# Editing a minibinder against a Methylosinus dioxygenase-domain protein

Target sequence: MIAAATPAHVVIDGFLGAARAGELMQFALAHESEFSQSRFYTAEREARVDTSVRDSSHLLELGPLRAAFAASVDVVLARLARELNLCLPSETKKEIEMVRYGDGGFFKRHADAPPRPDGHDSVRALTLVYYFHALPKRFDGGALRLFSPDGFADIAPAYDRLVAFPSAAFHEVRPTRCASAFADGRFSINCWVRRAREGQSPSPSC

Starting binder sequence: MNRTLLVAYYNANADEIYIFKDEDGRYWAREDEDEIVEVPASDEDIKEAKMYVKLYESGEFYYTGDD

The predicted pose of the binder on its target:
Amino acid sequence: MIAAATPAHVVIDGFLGAARAGELMQFALAHESEFSQSRFYTAEREARVDTSVRDSSHLLELGPLRAAFAASVDVVLARLARELNLCLPSETKKEIEMVRYGDGGFFKRHADAPPRPDGHDSVRALTLVYYFHALPKRFDGGALRLFSPDGFADIAPAYDRLVAFPSAAFHEVRPTRCASAFADGRFSINCWVRRAREGQSPSPSC
Amino acid sequence: MNRTLLVAYYNANADEIYIFKDEDGRYWAREDEDEIVEVPASDEDIKEAKMYVKLYESGEFYYTGDD
């Protein structure tokens, strides 16, 4: 049997360490009421909230945690670009938010970039997902499924794990199973690194 | 020879990919942003292009990042 090629991704376990992962968990608990329903876009570029496609919530206001996380990403960014064979500019813009999946939470197959080029000056090039949760873990499922032309790979949402992959890669979040408490869910910090569209910038130094 | 745009998308490196189909059913790719040069599409490009076409026709292409 010929195994399908593994979709391109990098895993870094122990990315922040337990103390910082715990601080993220405490932050999430303190801001429960500020999480709002996650959205997605259709091929017609229409924003929607539709739990038959995506069932998760997110938090945009991370206070000082945003800059701290961005700095941690900067430490590994050159390595990630090299291992993924990506061309990233020396100056990058990052989008950062916290995401939670509760019981039955999921996200159907999607990409983190538009289906086709448009008039925007930049596009998401790299997606990073950092996982954390209450200890001991109170959920099952919730794997990140990354697709390639030949198959897929499931990546477990392990405590203190960073996963990085190209933003255009199709992926899904497998259903999460947990009890009803907010703390029981699967949490992550999602980070997207943008680059200028190829015709808008000098040749990248890769 | 008339070549009609079949699909455009971002590849894994966030490059803009354009796949065309001509009157004879051959597939062509635009490979270089510095000049408009179309070359025969690879089998992999054709396979990926067909996937995007199916997703568009089904209405099941979902994405994030247009905020």

The target is an Fe2OG dioxygenase domain-containing protein from Methylosinus, and the binder has 67 residues. The binder's strands lie against target Pro117 and Val123, and its helix covers target Pro149 and Phe170. Its C-terminal tail runs between the target's Phe40–Ala43 stretch and its Phe107–Pro115 loop, among several arginines.

All structures and binding effects described here are computed predictions, not measurements. Each round edits the binder that is the running best, initially the starting design.

## The tail's aromatic residues

What happens when L55Y in the helix is combined with Y63D in the tail?

The pair is predicted to weaken binding. Binder Tyr63 lies against target Tyr41, Thr42, Arg45 and Ala113–Pro115. With Asp63 the pose shifts: the acid pairs with target Arg54 and Arg124 but sits near the like-charged Asp112, and binder Phe61 loses its original contacts. Binder Tyr55 keeps target Phe170 and adds Arg109. The lost ring is a plausible cause, though neither edit is tested alone.

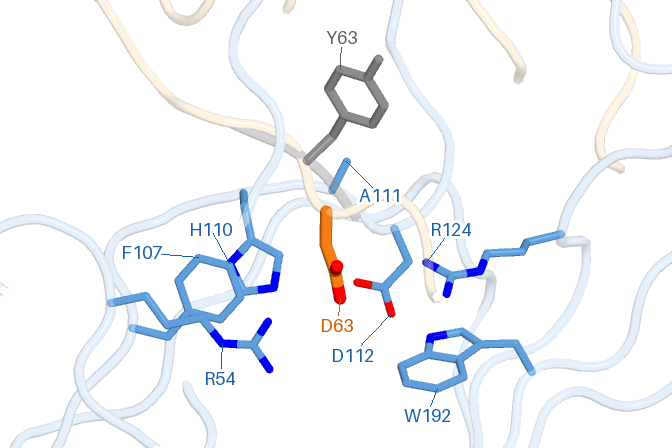
Y63D is shown with the old side chain gray, the new one orange, and target residues including Arg54, Asp112 and Arg124 blue. These views use one predicted model apiece and draw its polar contacts as dashes; a bond that most other predictions lack is treated as absent in the text.

How does the tail respond to F61Y with Y63E?

This variant is predicted to bind worse. Binder Glu63 keeps the backbone hydrogen bond to target Tyr41 and forms a salt bridge with Arg45, but no longer reaches Thr42 or Pro115. Binder Tyr61 trades a backbone bond with target Ala43 for a hydrogen bond to Ala113. The new polar contacts apparently do not repay what is lost.

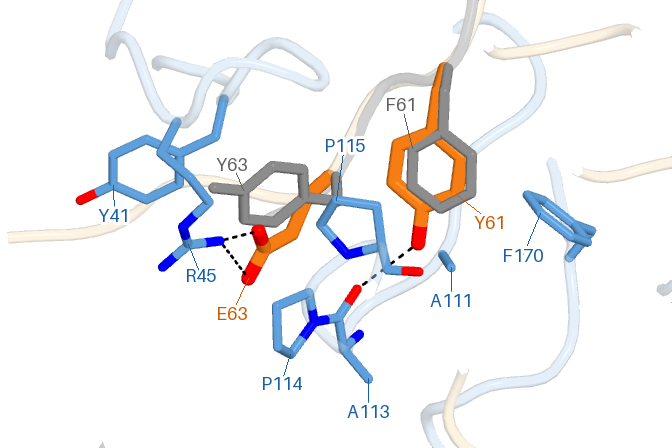
Y63E and F61Y appear with target residues including Tyr41, Arg45, Pro115 and Phe170.

## The strand region and the tail's tip

What does A12F do in the loop between the binder's first two strands?

Predicted binding is about the same, so the edit is not kept. Binder Ala12 touches target Pro166, and the phenylalanine extends to Ala168 and Ala169, while binder Ala14 loses contact with target Arg195. Covering more surface does not necessarily improve a design.

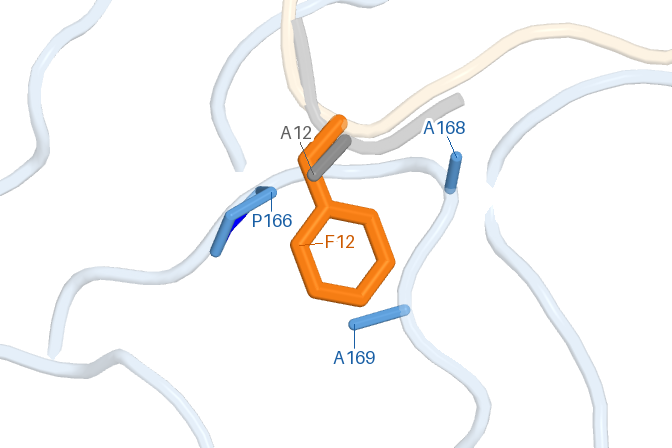
A12F sits beside target Pro166, Ala168 and Ala169.

What follows from D67Y at the very end of the tail?

The complex is predicted to be about as stable as before. Binder Asp67 has a salt bridge with target Arg39 and a hydrogen bond to Tyr41, whereas the tyrosine only grazes target Glu95, His120 and Arg194. Those terminal bonds seem dispensable, perhaps because water competes for them.

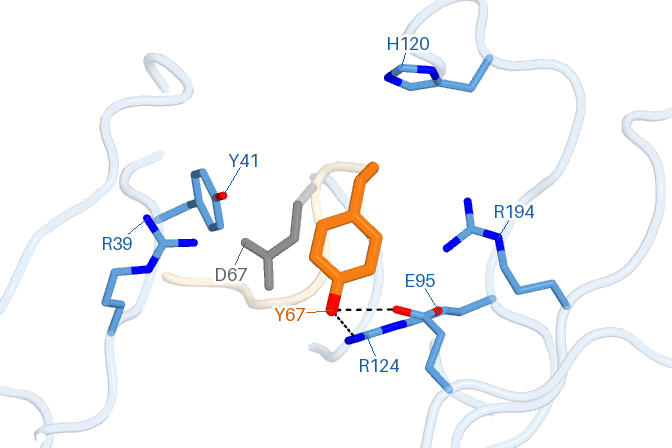
D67Y is drawn with target residues including Arg39, Tyr41, Glu95 and Arg194.

What is the effect of Y10F, which removes a hydroxyl from the first strand?

It leaves predicted binding essentially unchanged. Binder Phe10 still rests on target Arg116, Pro117 and Val123, and also meets Pro114. This suggests that the hydroxyl adds little to what the ring provides.

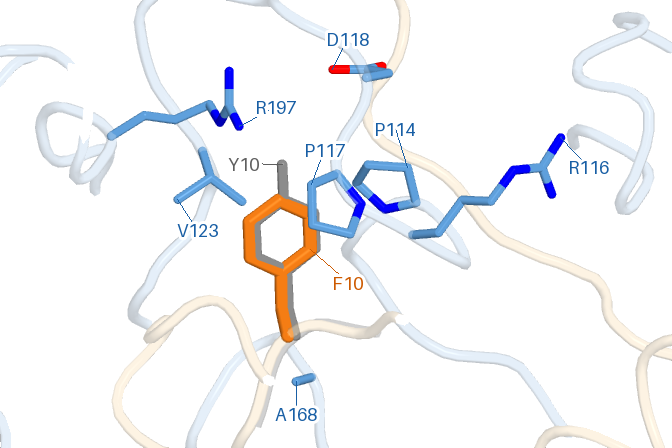
Y10F appears with target residues including Pro114, Arg116, Pro117 and Val123.

## The tail and positions outside the helix

How does A12M fare together with Y63L?

The combination is predicted to destabilize the complex. Binder Met12 touches target Pro166, Ala168 and Ala169, as phenylalanine did without effect, which directs suspicion to Leu63. That residue keeps the backbone bond to target Tyr41 but packs only against Asp112 and Pro114. A branched aliphatic group probably cannot cover the surface that a flat ring spans.

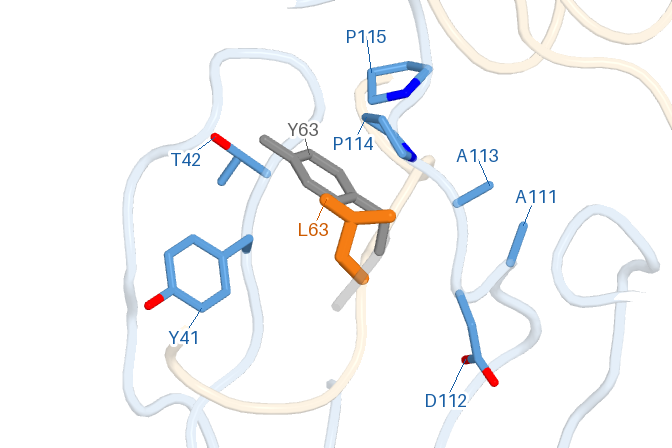
Y63L is shown among target residues including Tyr41, Asp112 and Pro114.

What comes of pairing E33K in a loop with Y62F in the tail?

Little change in binding is predicted. Binder Glu33 sits near the like-charged target Glu198, while Lys33 finds no lasting partner. Binder Phe62 preserves the tyrosine's packing against target Phe40, Val53 and Lys108 and its backbone bond with Ala111, so this hydroxyl also looks optional.

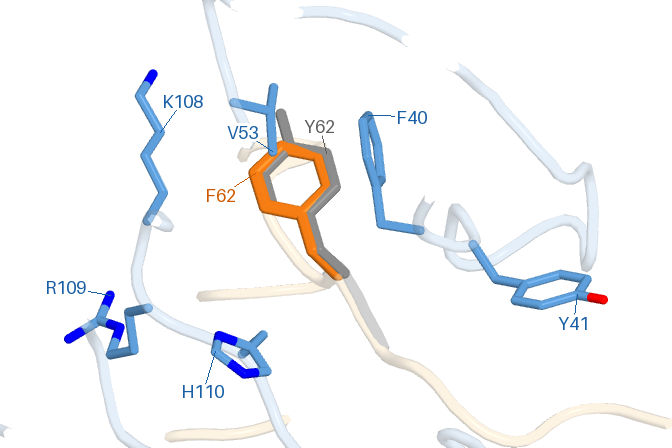
Y62F appears with target residues including Phe40, Val53 and Lys108.

What if the tail receives Y62E and D66Q?

The design is predicted to bind far worse. It cannot be placed reliably on the target, so its new contacts are unknown. The edits remove both the ring lying against target Phe40, Val53 and Lys108 and the charge that pairs binder Asp66 with target Arg45. Either loss could matter.

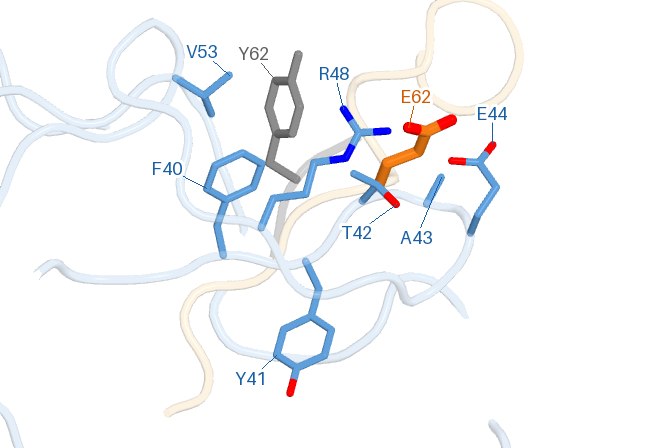
Y62E is laid onto the earlier design's pose, near target Phe40, Tyr41 and Val53.

How does N2T, near the binder's N-terminus, affect the complex?

Predicted stability stays about level. Neither asparagine nor threonine holds a contact with the target. Binder Tyr18 gains a contact with target Pro117, without evident benefit.

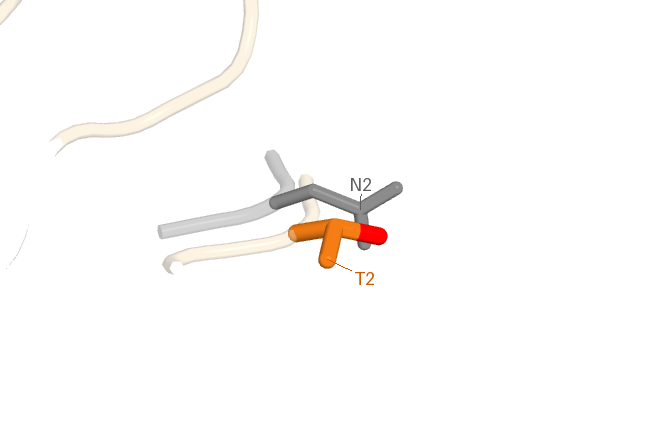
N2T is shown with no target residue close enough to draw.

What results from E16R in the second strand plus D66G in the tail?

These edits are predicted to weaken binding greatly, and no dependable bound arrangement emerges. Binder Glu16 and Asp66 originally form salt bridges with target Arg197 and Arg45, respectively. The new arginine may repel its former partner, and glycine removes a charge while loosening the backbone, but their shares cannot be separated.

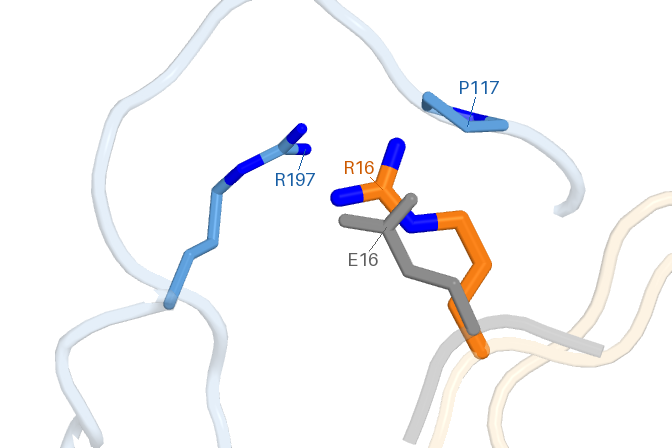
E16R is drawn with target Pro117 and Arg197.

How do the neighboring edits G65K and D66E play out?

Binding is predicted to be about equal, and the starting design remains the running best. Binder Lys65 lies against target Tyr41, where glycine made only glancing contacts nearby. Binder Glu66 exchanges target Arg45 for a salt bridge with Lys93, though close to the acidic Glu95. Retaining an acid here may matter more than retaining its partner.

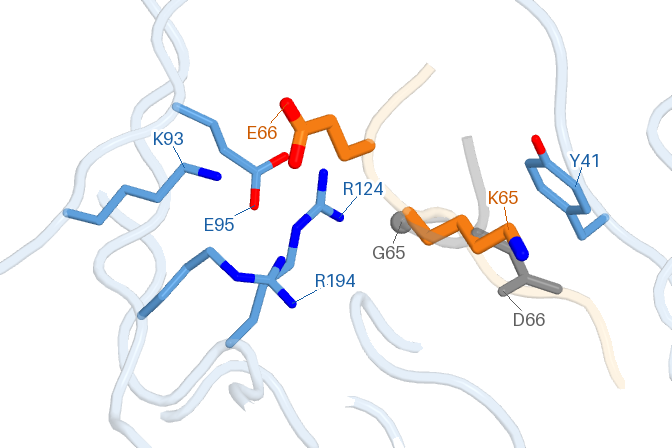
D66E and G65K appear near target Tyr41, Lys93 and Glu95, with the old binder laid onto the new pose.

## The helix and the binder's acidic loop

What happens when the helix takes E48Y and Y52H?

The pair is predicted to strengthen binding, and this design becomes the running best. Binder Glu48 has no stable contact, but Tyr48 settles against target Pro149. Binder His52 keeps the tyrosine's contact with target Phe170. Aromatic rings often stack well on proline, making Tyr48 an attractive explanation, although the result belongs to both edits.

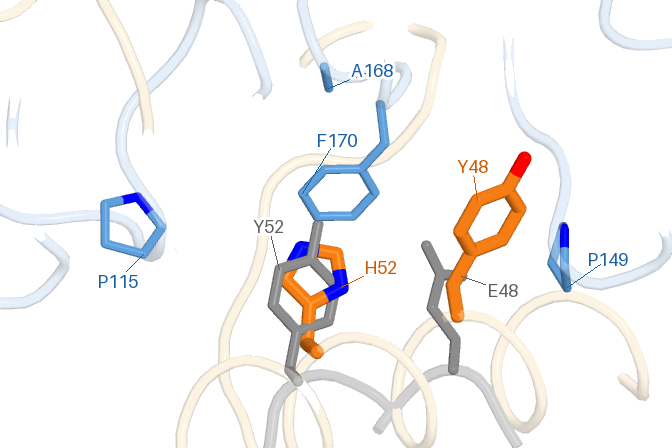
Y52H and E48Y are shown with target Pro115, Pro149, Ala168 and Phe170.

What does Y56Q do farther along the helix?

It is predicted to stabilize the complex and is carried forward. Binder Tyr56 packs against target Ala43 and Pro115, while glutamine merely brushes them and Arg116. Binder Thr64 also loses a backbone bond with target Ala113. The contacts do not explain this gain.

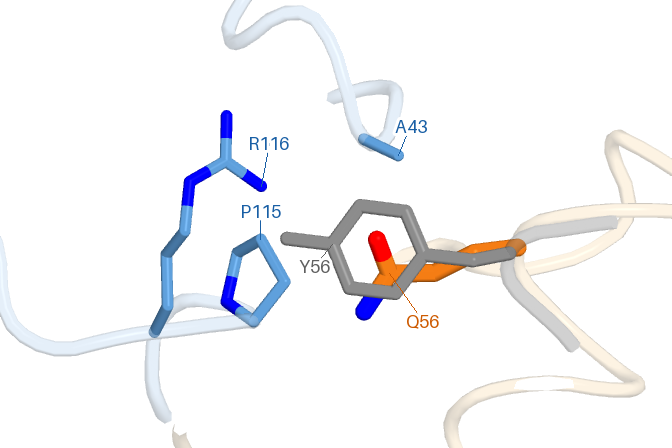
Y56Q sits near target Ala43, Pro115 and Arg116.

What is the effect of reversing a loop charge with E31K?

No real change in binding is predicted, and the edit is set aside. Neither side chain engages the target steadily, which probably leaves the charge little to act on.

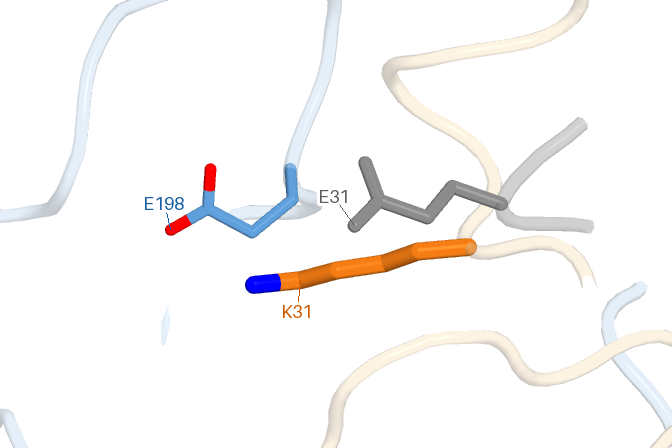
E31K is drawn with target Glu198.

How does D34H in that loop combine with L55I in the helix?

The variant is predicted to bind better, so both edits join the running best. Binder Ile55 keeps target Phe170 and adds Arg109, while position 34 has no lasting contact before or after. Elsewhere, target Arg116 gains packing from binder Ala8 and a salt bridge from Glu33, and binder Met51 reaches target Ser148. The benefit may be spread across these adjustments, and neither edit is isolated.

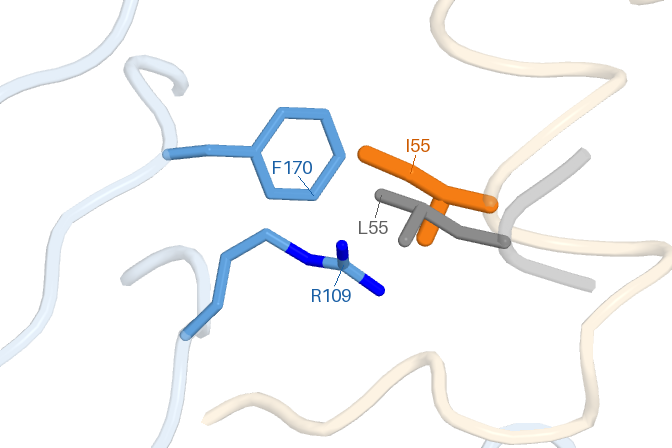
L55I appears beside target Arg109 and Phe170.

What follows when the helix is edited with H52N?

Predicted binding holds about steady, and His52 stays. The histidine rests on target Phe170, whereas asparagine only skims it and Pro115. Close packing from this position seems unnecessary, perhaps because binder Met51, Ile55 and Phe61 also cover that target ring.

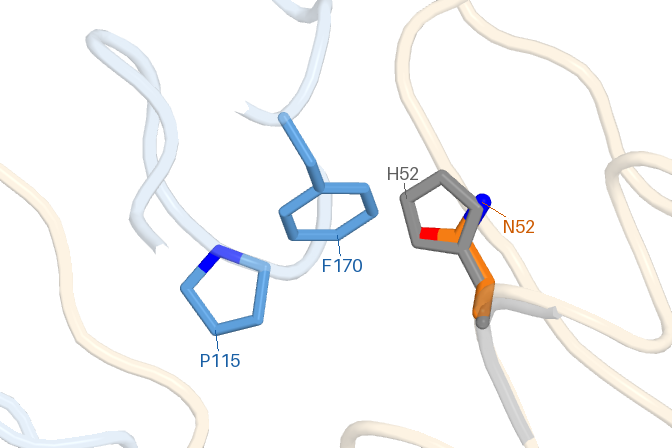
H52N is shown with target Pro115 and Phe170.

## The tail beside target Phe40 and Tyr41

What does a larger ring, Y63W, do in the tail?

The complex is predicted to be about equally stable, so Tyr63 is retained. Binder Trp63 keeps the backbone bond with target Tyr41, covers much the same surface, including Ala113–Pro115, and hydrogen-bonds to the backbone of Thr42. Given the poorer designs carrying aspartate, glutamate or leucine here, this suggests a preference for a broad aromatic face.

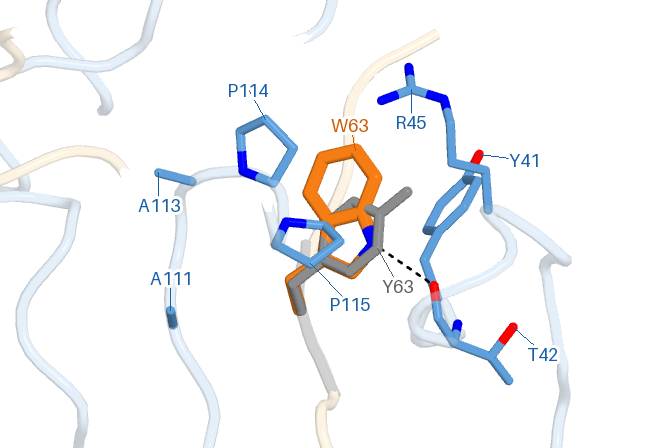
Y63W appears among target residues including Tyr41, Thr42, Arg45 and Pro115.

How does the tail fare with Y62I and D66P?

Together they are predicted to weaken binding, and neither is kept. Binder Ile62 holds target Phe40 and the backbone bond with Ala111, but trades Val53 and Lys108 for His110. Binder Pro66 touches target Glu95 and makes a backbone bond to Tyr41, but cannot form the salt bridge with Arg45. The missing ring, the missing charge or both may be responsible.

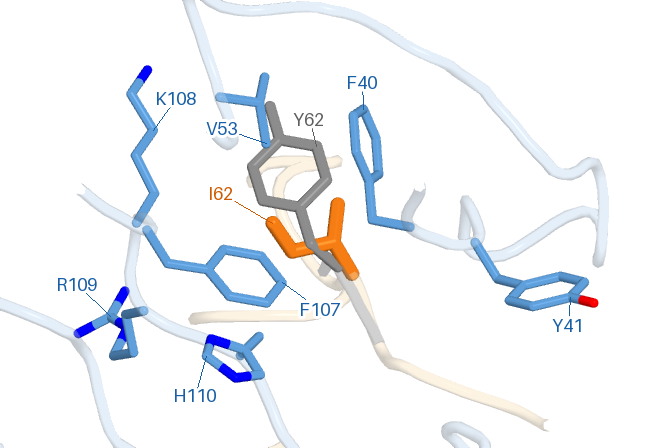
Y62I is drawn with target residues including Phe40, Val53, Lys108 and His110.

## The whole interface

The best design overall carries D34H, E48Y, Y52H, L55I and Y56Q, and is predicted to bind far better than the start.

Final binder sequence: MNRTLLVAYYNANADEIYIFKDEDGRYWAREDEHEIVEVPASDEDIKYAKMHVKIQESGEFYYTGDD

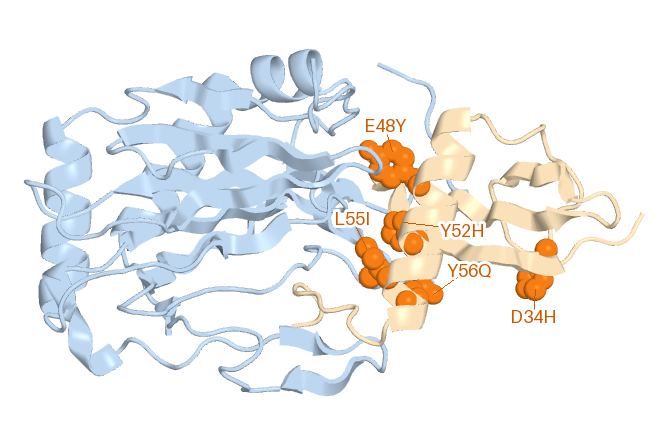
The final complex shows the target in pale blue and the binder in pale orange, with side chains that differ from the start as orange spheres.

The predictions favor a tail held by backbone hydrogen bonds from binder positions 61–64 to target Tyr41, Ala43 and Ala111. Alongside binder Phe61 and Thr64, they favor tyrosine or phenylalanine at 62 and tyrosine or tryptophan at 63. Acids at binder positions 16 and 66 appear to suit the basic target residues nearby.

On the helix, the favored combination places Tyr48 against target Pro149 and the hydrophobic Met51 and Ile55 against target Phe170. Glutamine is preferred to tyrosine at binder position 56, the only gain traced to a single edit. Binder positions 2, 12, 31 and 67 tolerate the replacements tried, and the ring at 10 needs no hydroxyl.

The predictions argue against non-aromatic residues at binder positions 62 and 63, and against giving up the acids at 16 and 66. Each warning rests on paired edits, but every design predicted to bind worse includes at least one of these changes.